Fitting an antibody to a DUF2087 protein

A leucine on one strand of our target sat at the centre of a huddle of antibody side chains. The target was the DUF2087 domain-containing protein of Clavibacter nebraskensis, possibly just one domain of it, and the binder was an antibody Fv. Every structure here was predicted, and every verdict on binding was computed from those structures, not measured.

The target sequence: MEADGTASATDDVFRAILAQQPATPRAQGVERFLRDGRIAQWPAGPADLDALLRHVVTQVLEPDEVLDEKALTERLLRLTDDHALLRRHLVDAGLVLRTRSGSEYARAATEPA

The starting antibody: VH: EVQLVESGGGLVKPGGSLKLSCTASGFTFSTAGMSWVRQTPEKRLEWVAFINKDGDKIYYPDTVKGRFTISRDNAENTLYLQMSSLKSEDTAIYYCARKLGLIIYYWGLGTTLTVSS VL: DIQMTQSPSSLSASLGGRVTITCKASQDINKLLAWYQHKPGKGPRLLIHYTDRLAPGIPSRFSGSGSGRDYSFSISNLEPEDVATYYCLQFSDKLSFGAGTKLELK

The two are predicted to dock like this:
Amino acid sequence: MEADGTASATDDVFRAILAQQPATPRAQGVERFLRDGRIAQWPAGPADLDALLRHVVTQVLEPDEVLDEKALTERLLRLTDDHALLRRHLVDAGLVLRTRSGSEYARAATEPA
Amino acid sequence: EVQLVESGGGLVKPGGSLKLSCTASGFTFSTAGMSWVRQTPEKRLEWVAFINKDGDKIYYPDTVKGRFTISRDNAENTLYLQMSSLKSEDTAIYYCARKLGLIIYYWGLGTTLTVSS
Amino acid sequence: DIQMTQSPSSLSASLGGRVTITCKASQDINKLLAWYQHKPGKGPRLLIHYTDRLAPGIPSRFSGSGSGRDYSFSISNLEPEDVATYYCLQFSDKLSFGAGTKLELK
Repeated sequence: MEADGTASATDDVFRAILAQQPATPRAQGVERFLRDGRIAQWPAGPADLDALLRHVVTQVLEPDEVLDEKALTERLLRLTDDHALLRRHLVDAGLVLRTRSGSEYARAATEPA
Repeated sequence: EVQLVESGGGLVKPGGSLKLSCTASGFTFSTAGMSWVRQTPEKRLEWVAFINKDGDKIYYPDTVKGRFTISRDNAENTLYLQMSSLKSEDTAIYYCARKLGLIIYYWGLGTTLTVSS
Repeated sequence: DIQMTQSPSSLSASLGGRVTITCKASQDINKLLAWYQHKPGKGPRLLIHYTDRLAPGIPSRFSGSGSGRDYSFSISNLEPEDVATYYCLQFSDKLSFGAGTKLELK
């Protein structure tokens, strides 16, 4: 491999080889769906979605917090423009609990750290 | 370790008043919603009052509304229940309870109120 | 006002056995239900929250299920320390407890 300022063709060949590689076989963390702390790509599979949602809930709610919908929405908007979808996913996954009136949102209770 | 220690129970005549206290330790009191729950002589558990962390959302069941006042002092890590116009059916063990989110996780040992002539 | 109807009021069962307790809500509570164990001289202890999630340190012989208005709680492989009174609690709208179930061993 020629490695200098004139190695543009070598870099292009290397990039093409990486583009042809299958998705890395290594365990993939949720970070591949995030860019600068925001959701850049929604997972296609249910296991990856669950992992992303478990990460997200720790970013938007402390274990003891209870928020109204407006306050929760403000936090979700830091992670995505589609806060309604994210909120629905979190509630449907049972990671966020909502009272009957929708007036209170909190993390599902978990064991202490 | 989370600890909730109730005090202030005793014997009171009908129509009387009494104030219960609950001192909290082992967690950040100022971030937790708190409740009072009582156990009647018949062993029923009845929710009595709720107060959120800031004290700006307070709820009561109809059975005590207008007679009981829940309050908190976050600087002293203390929860209160002021009870007035007491009735014989208010006789119970009163528990201080801490919520984690929406769920009651931790309970004190209770303090006993007896309302009897 | 959500009323919780808990059955039965008392149970007697053998060591190693299995018991089931039910709670029925007067309205849909969307799984916002918890189960507590209460022994004399102690405060109640959380066993299960959100219908079927074990609280930390609670053994898996305790279980819960249900949806809508109808909920169940079971203890398998009964042990002497399971002698207690058990309560359901809905937290969908304010707080309401079932009347309790006293469990004794034969």

Residues are numbered sequentially along each chain. That leucine was target Leu97, and around it stood VL Leu32, Tyr50 and Phe91, with VH Leu102 from CDR-H3. The same CDR met the target loop at Pro63 and Asp64, while the light chain reached the loop at Arg100 and the tail from Ala109 to Pro112. Each candidate was made from the current lead and judged against it.

1. In silico, VH Leu100Tyr raised affinity for the target. The leucine, in CDR-H3, had rested against target Pro63 and Asp64. Tyrosine kept both, extended to Thr110, Glu111 and Pro112, and hydrogen-bonded to the Glu111 backbone. Next door, the backbone of VH Gly101 gained a hydrogen bond to target Asp64. A long, flat side chain with a polar tip seemed well suited to bridging loop and tail. This candidate became the current lead.

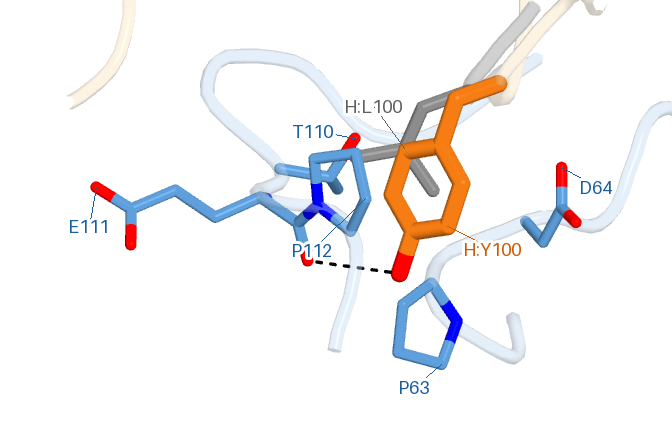
VH Leu100Tyr, with the old side chain gray, the new one orange, and target Pro63, Asp64 and Thr110 to Pro112 blue. Only one of the repeated predictions is pictured each time, with dashes for its possible hydrogen bonds; the description keeps to bonds found in a majority of the models.

2. With VH Gly101Gln, predicted affinity was reduced. Glutamine traded the glycine's bond to target Asp64 for hydrogen bonds to the backbones of Pro63 and Ala109, and lay against Ala106, Arg107 and Ala109. VH Lys99 even gained a salt bridge to target Glu104. But VH Arg98 lost its bridge to Asp64, and VH Leu102 came off target Val66 and Thr99. Making room for a side chain had probably unsettled its neighbours, and we kept the glycine.

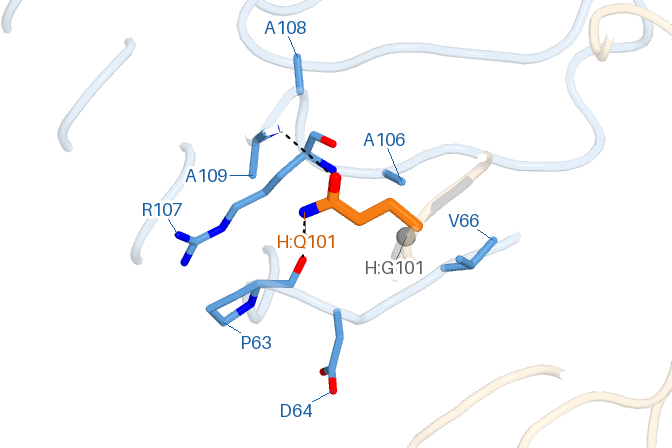
VH Gly101Gln near target Pro63, Asp64, Val66 and Ala106 to Ala109.

3. Next came VH Lys99Arg + VL Asp93Asn, and the modelled hold on the target grew tighter. The CDR-H3 lysine had only grazed target Asp64, whereas arginine formed a salt bridge with Glu104. In CDR-L3, asparagine brushed target Arg100, as aspartate had, and now Ser101 too. VL Asp28 lost a backbone hydrogen bond to Arg100. Arginine's broad, charged head pairs well with a carboxylate, which offered a plausible explanation, but neither swap was tested alone. Both entered the current lead.

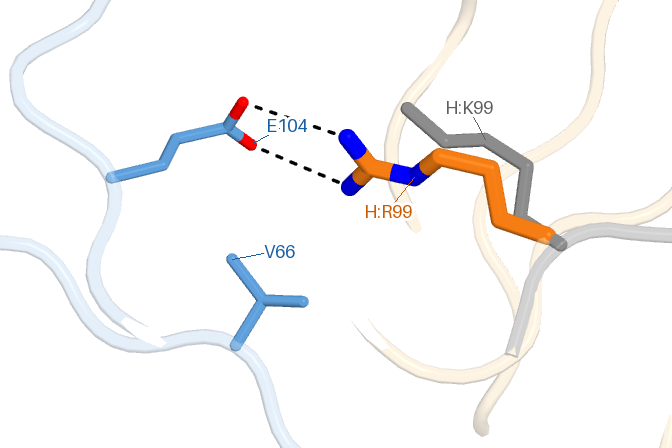
VH Lys99Arg beside target Val66 and Glu104.

4. What happened with VH Tyr100His + VL Ser92Gly was that predicted binding fell sharply. Histidine kept the bond to the target's Glu111 backbone and added one to Asp64, but its smaller ring no longer lay against Pro63 or Thr110. In CDR-L3, glycine preserved the serine's backbone hydrogen bond with target Arg100 and lost the one with Ser101. Thinner packing or a floppier loop could each have mattered, and we retained neither swap.

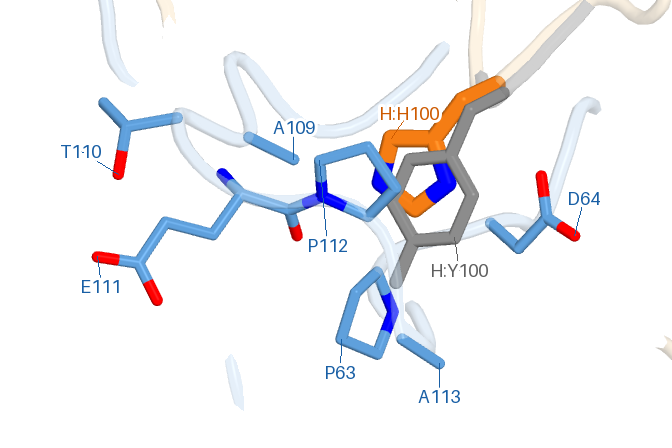
VH Tyr100His among target Pro63, Asp64 and Ala109 to Ala113.

5. The VH Gly101Tyr candidate lost affinity in the model. Where glycine had made only glancing contact, tyrosine hydrogen-bonded to the backbone of target Pro63 and pressed against that residue and Arg107 to Ala109. The pose shifted, and although VH Arg99 picked up target Val66, VH Tyr100 lost its packing with Pro63, Thr110 and Glu111. Again, a side chain here seemed to win contacts at a neighbour's expense. The current lead stood.

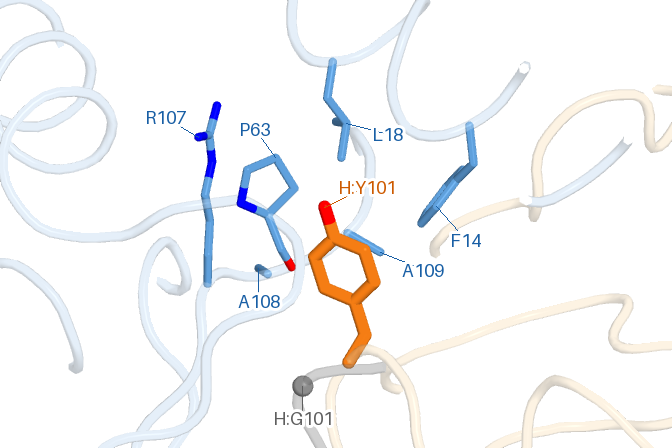
VH Gly101Tyr, with the old binder laid onto the new pose, near target Phe14, Leu18, Pro63 and Arg107 to Ala109.

6. For VL His49Leu + VL Phe91Asn, the calculation pointed to lower affinity. The framework histidine had no steady contact at this stage, and leucine merely skimmed target Ala109. In CDR-L3, phenylalanine had lightly touched target Leu97 and Thr99, while asparagine reached only Thr99. Removing a hydrophobic ring beside Leu97 may have hurt, but such faint contacts explained little. Both swaps were dropped.

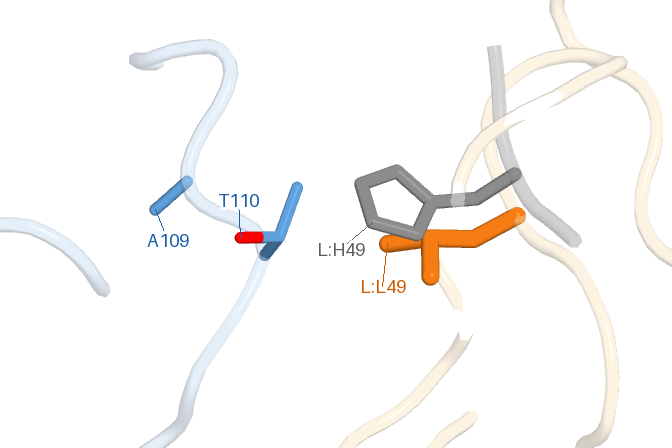
VL His49Leu beside target Ala109 and Thr110.

7. After VH Tyr105Arg, computed affinity improved. This CDR-H3 tyrosine had hydrogen-bonded to the backbone of target Thr110 and leaned on Pro112. Arginine kept the bond and settled against Thr110 itself, as did VH Ile103 and VL Leu46. VH Tyr100 added target Ala109, though VH Tyr106 let go of Pro112. The long, flexible hydrogen-bond donor apparently let the tail nestle between the two chains. Arginine joined the current lead.

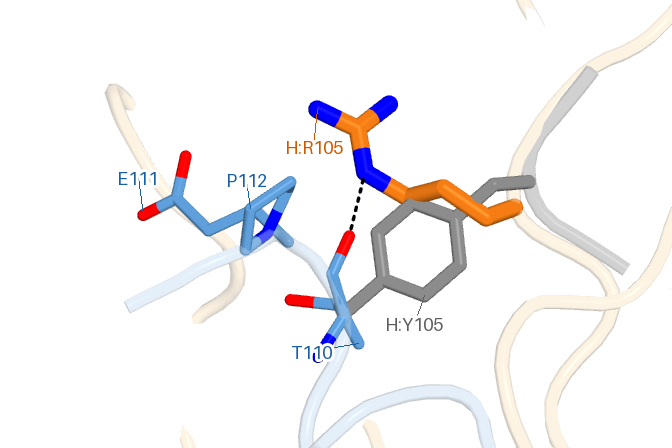
VH Tyr105Arg beside target Thr110, Glu111 and Pro112.

8. We then had VH Arg98Gly + VL Pro56Ser, which left the predicted hold neither clearly tighter nor looser. By now the CDR-H3 arginine only brushed target Asp64, and glycine made no lasting contact. In CDR-L2, the proline's packing against target Glu111 became a hydrogen bond from serine. Either both positions were tolerant or the effects cancelled. The current lead was unchanged.

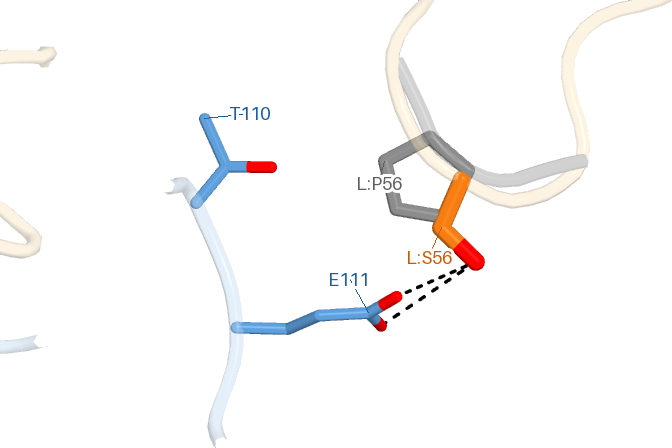
VL Pro56Ser beside target Thr110 and Glu111.

9. With VH Tyr100Trp, modelled binding went a long way down. Tryptophan still covered target Pro63, Asp64, Glu111 and Pro112, but gave up Ala109, Thr110 and the bond to the Glu111 backbone. VH Ile103 and Arg105 lost Thr110 as well. A new salt bridge from VH Lys57 to target Asp68 and a backbone bond from VH Gly101 to Asp64 did not compensate. The wider ring, lacking a hydroxyl, probably fitted the tail poorly, so tyrosine stayed.

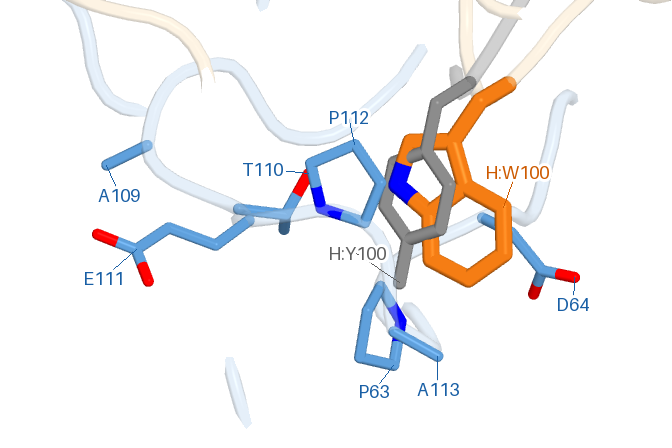
VH Tyr100Trp among target Pro63, Asp64 and Ala109 to Ala113.

10. The VH Gly101Pro candidate was predicted to lose affinity. Proline sat against target Asp64 and Ala106, which glycine had just skimmed. Around it, VH Tyr100 lost target Ala109, VH Leu102 lost Glu104, and VH Ile103 lost Thr110. Taken with glutamine and tyrosine, this suggested that the loop depended on glycine's small size or backbone freedom. We left proline behind.

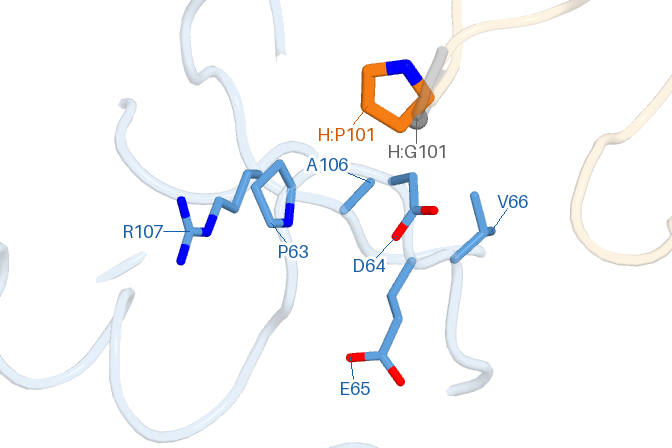
VH Gly101Pro near target Pro63 to Val66, Ala106 and Arg107.

11. In silico, VH Lys57Thr + VH Arg105Asn lowered affinity steeply. The CDR-H2 lysine had only grazed target Gly102, while the arginine had held Thr110 through packing and a backbone hydrogen bond. The new complex could not be modelled with confidence, leaving no contacts to read. Asparagine may have been too short to do what tyrosine and arginine had done, but the other swap could not be cleared. Neither was kept.

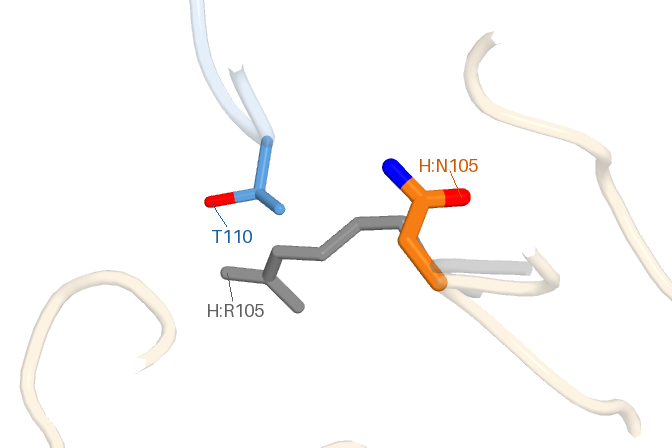
VH Arg105Asn, laid onto the earlier design's pose, beside target Thr110.

12. Following VH Tyr59Leu + VL Tyr50Phe, expected affinity was reduced. In CDR-H2, leucine gave up the tyrosine's faint touch on target Gly102. In CDR-L2, phenylalanine lay against target Gly94 and Leu97 just as tyrosine had. These contacts did not account for the decline, and both tyrosines remained.

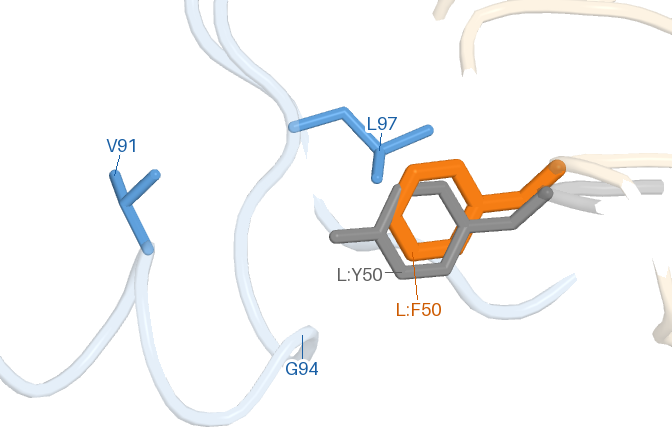
VL Tyr50Phe near target Val91, Gly94 and Leu97.

13. The change was now VH Leu102Tyr + VL Arg53Leu, and the computed hold became far looser. VH Leu102 had nestled among target Val66, Leu97, Thr99, Glu104 and Ala106, and the CDR-L2 arginine had hydrogen-bonded to the backbone of Gly94. No reliable pose emerged. Tyrosine might have overfilled that patch, and a leucine side chain could not donate the arginine's bond. We discarded both swaps.

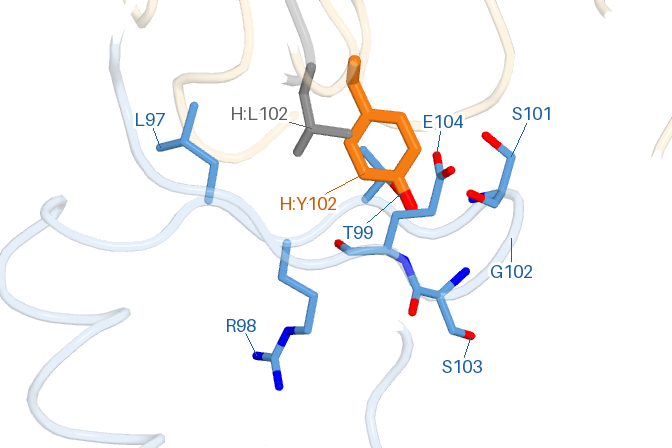
VH Leu102Tyr, laid onto the earlier design's pose, near target Leu97 to Thr99 and Ser101 to Glu104.

14. When VH Leu102Tyr + VL Gln27Glu was modelled, binding dropped heavily. The CDR-L1 glutamine had hydrogen-bonded to target Arg100, and glutamate could in principle have paired with that charge, yet the antibody again found no dependable placement. The shared tyrosine made crowding at VH 102 the likelier cause, although it was never tried alone. The current lead stayed as it was.

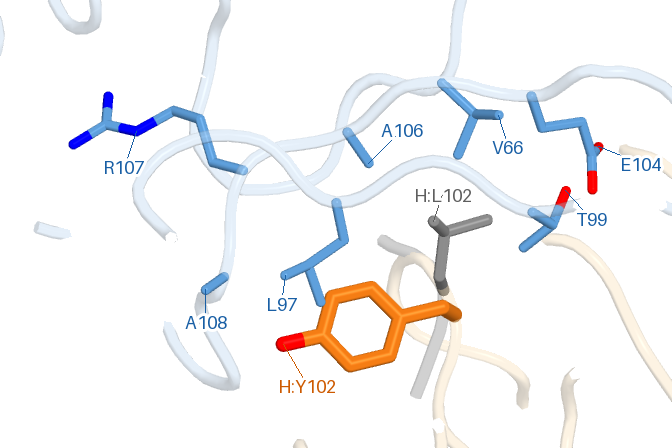
VH Leu102Tyr, laid onto the earlier design's pose, near target Val66, Leu97, Thr99, Glu104, Ala106, Arg107 and Ala108.

15. The VH Leu102Ile candidate roughly kept its predicted affinity. Isoleucine met the same target residues as leucine: Val66, Leu97, Thr99, Glu104 and Ala106. The patch seemed to accept different branching in an aliphatic side chain of equal size. With no clear gain, leucine stayed.

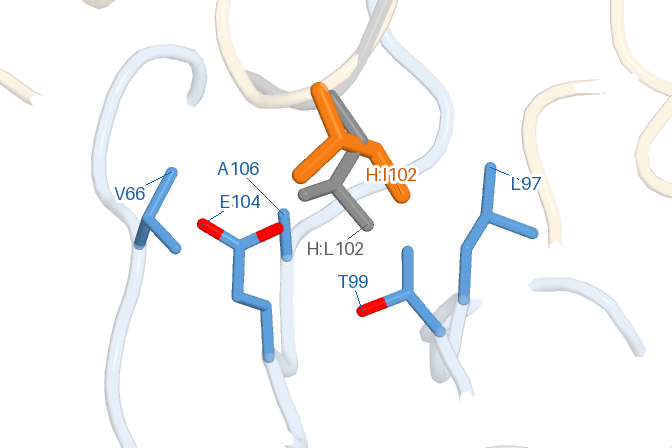
VH Leu102Ile among target Val66, Leu97, Thr99, Glu104 and Ala106.

The best design overall was candidate 7, carrying VH Lys99Arg + VH Leu100Tyr + VH Tyr105Arg + VL Asp93Asn. Its interface was confidently modelled, and its predicted binding was far better than at the start.

Its sequence: VH: EVQLVESGGGLVKPGGSLKLSCTASGFTFSTAGMSWVRQTPEKRLEWVAFINKDGDKIYYPDTVKGRFTISRDNAENTLYLQMSSLKSEDTAIYYCARRYGLIIRYWGLGTTLTVSS VL: DIQMTQSPSSLSASLGGRVTITCKASQDINKLLAWYQHKPGKGPRLLIHYTDRLAPGIPSRFSGSGSGRDYSFSISNLEPEDVATYYCLQFSNKLSFGAGTKLELK

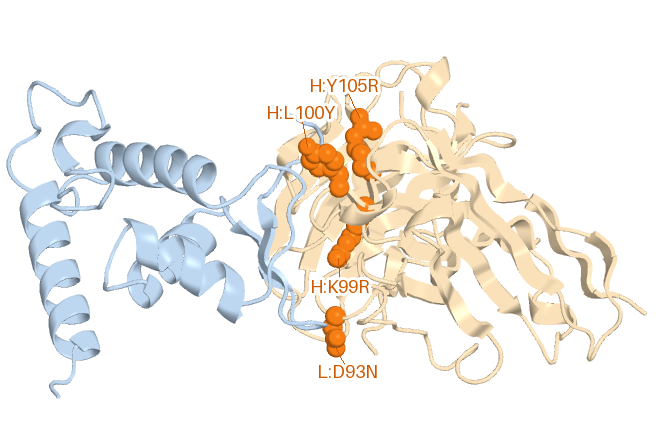
The whole final complex, with the target pale blue, the binder pale orange and the side chains that differ from the start as orange spheres.

So what did this target want? The predictions favored an interface carried by CDR-H3: tyrosine at VH 100 to span target Pro63, Asp64 and the tail, glycine at VH 101, and leucine or isoleucine at VH 102 beside Leu97. They favored a long hydrogen-bond donor, arginine, at VH 105 against target Thr110 and, on the evidence of a paired swap, arginine at VH 99 facing Glu104. In support, VL Leu32, Tyr50 and Phe91 gave hydrophobic cover to target Leu97, while VL Arg53 hydrogen-bonded to Gly94, and VL Gln27 and Ser92 to the Arg100 loop.

The models argued against replacing VH Gly101 or putting tryptophan at VH 100. Less certainly, since each came with another swap, they disfavored histidine at VH 100, tyrosine at VH 102 and asparagine at VH 105. Above all, they favored side chains that added contacts while leaving their neighbours well seated.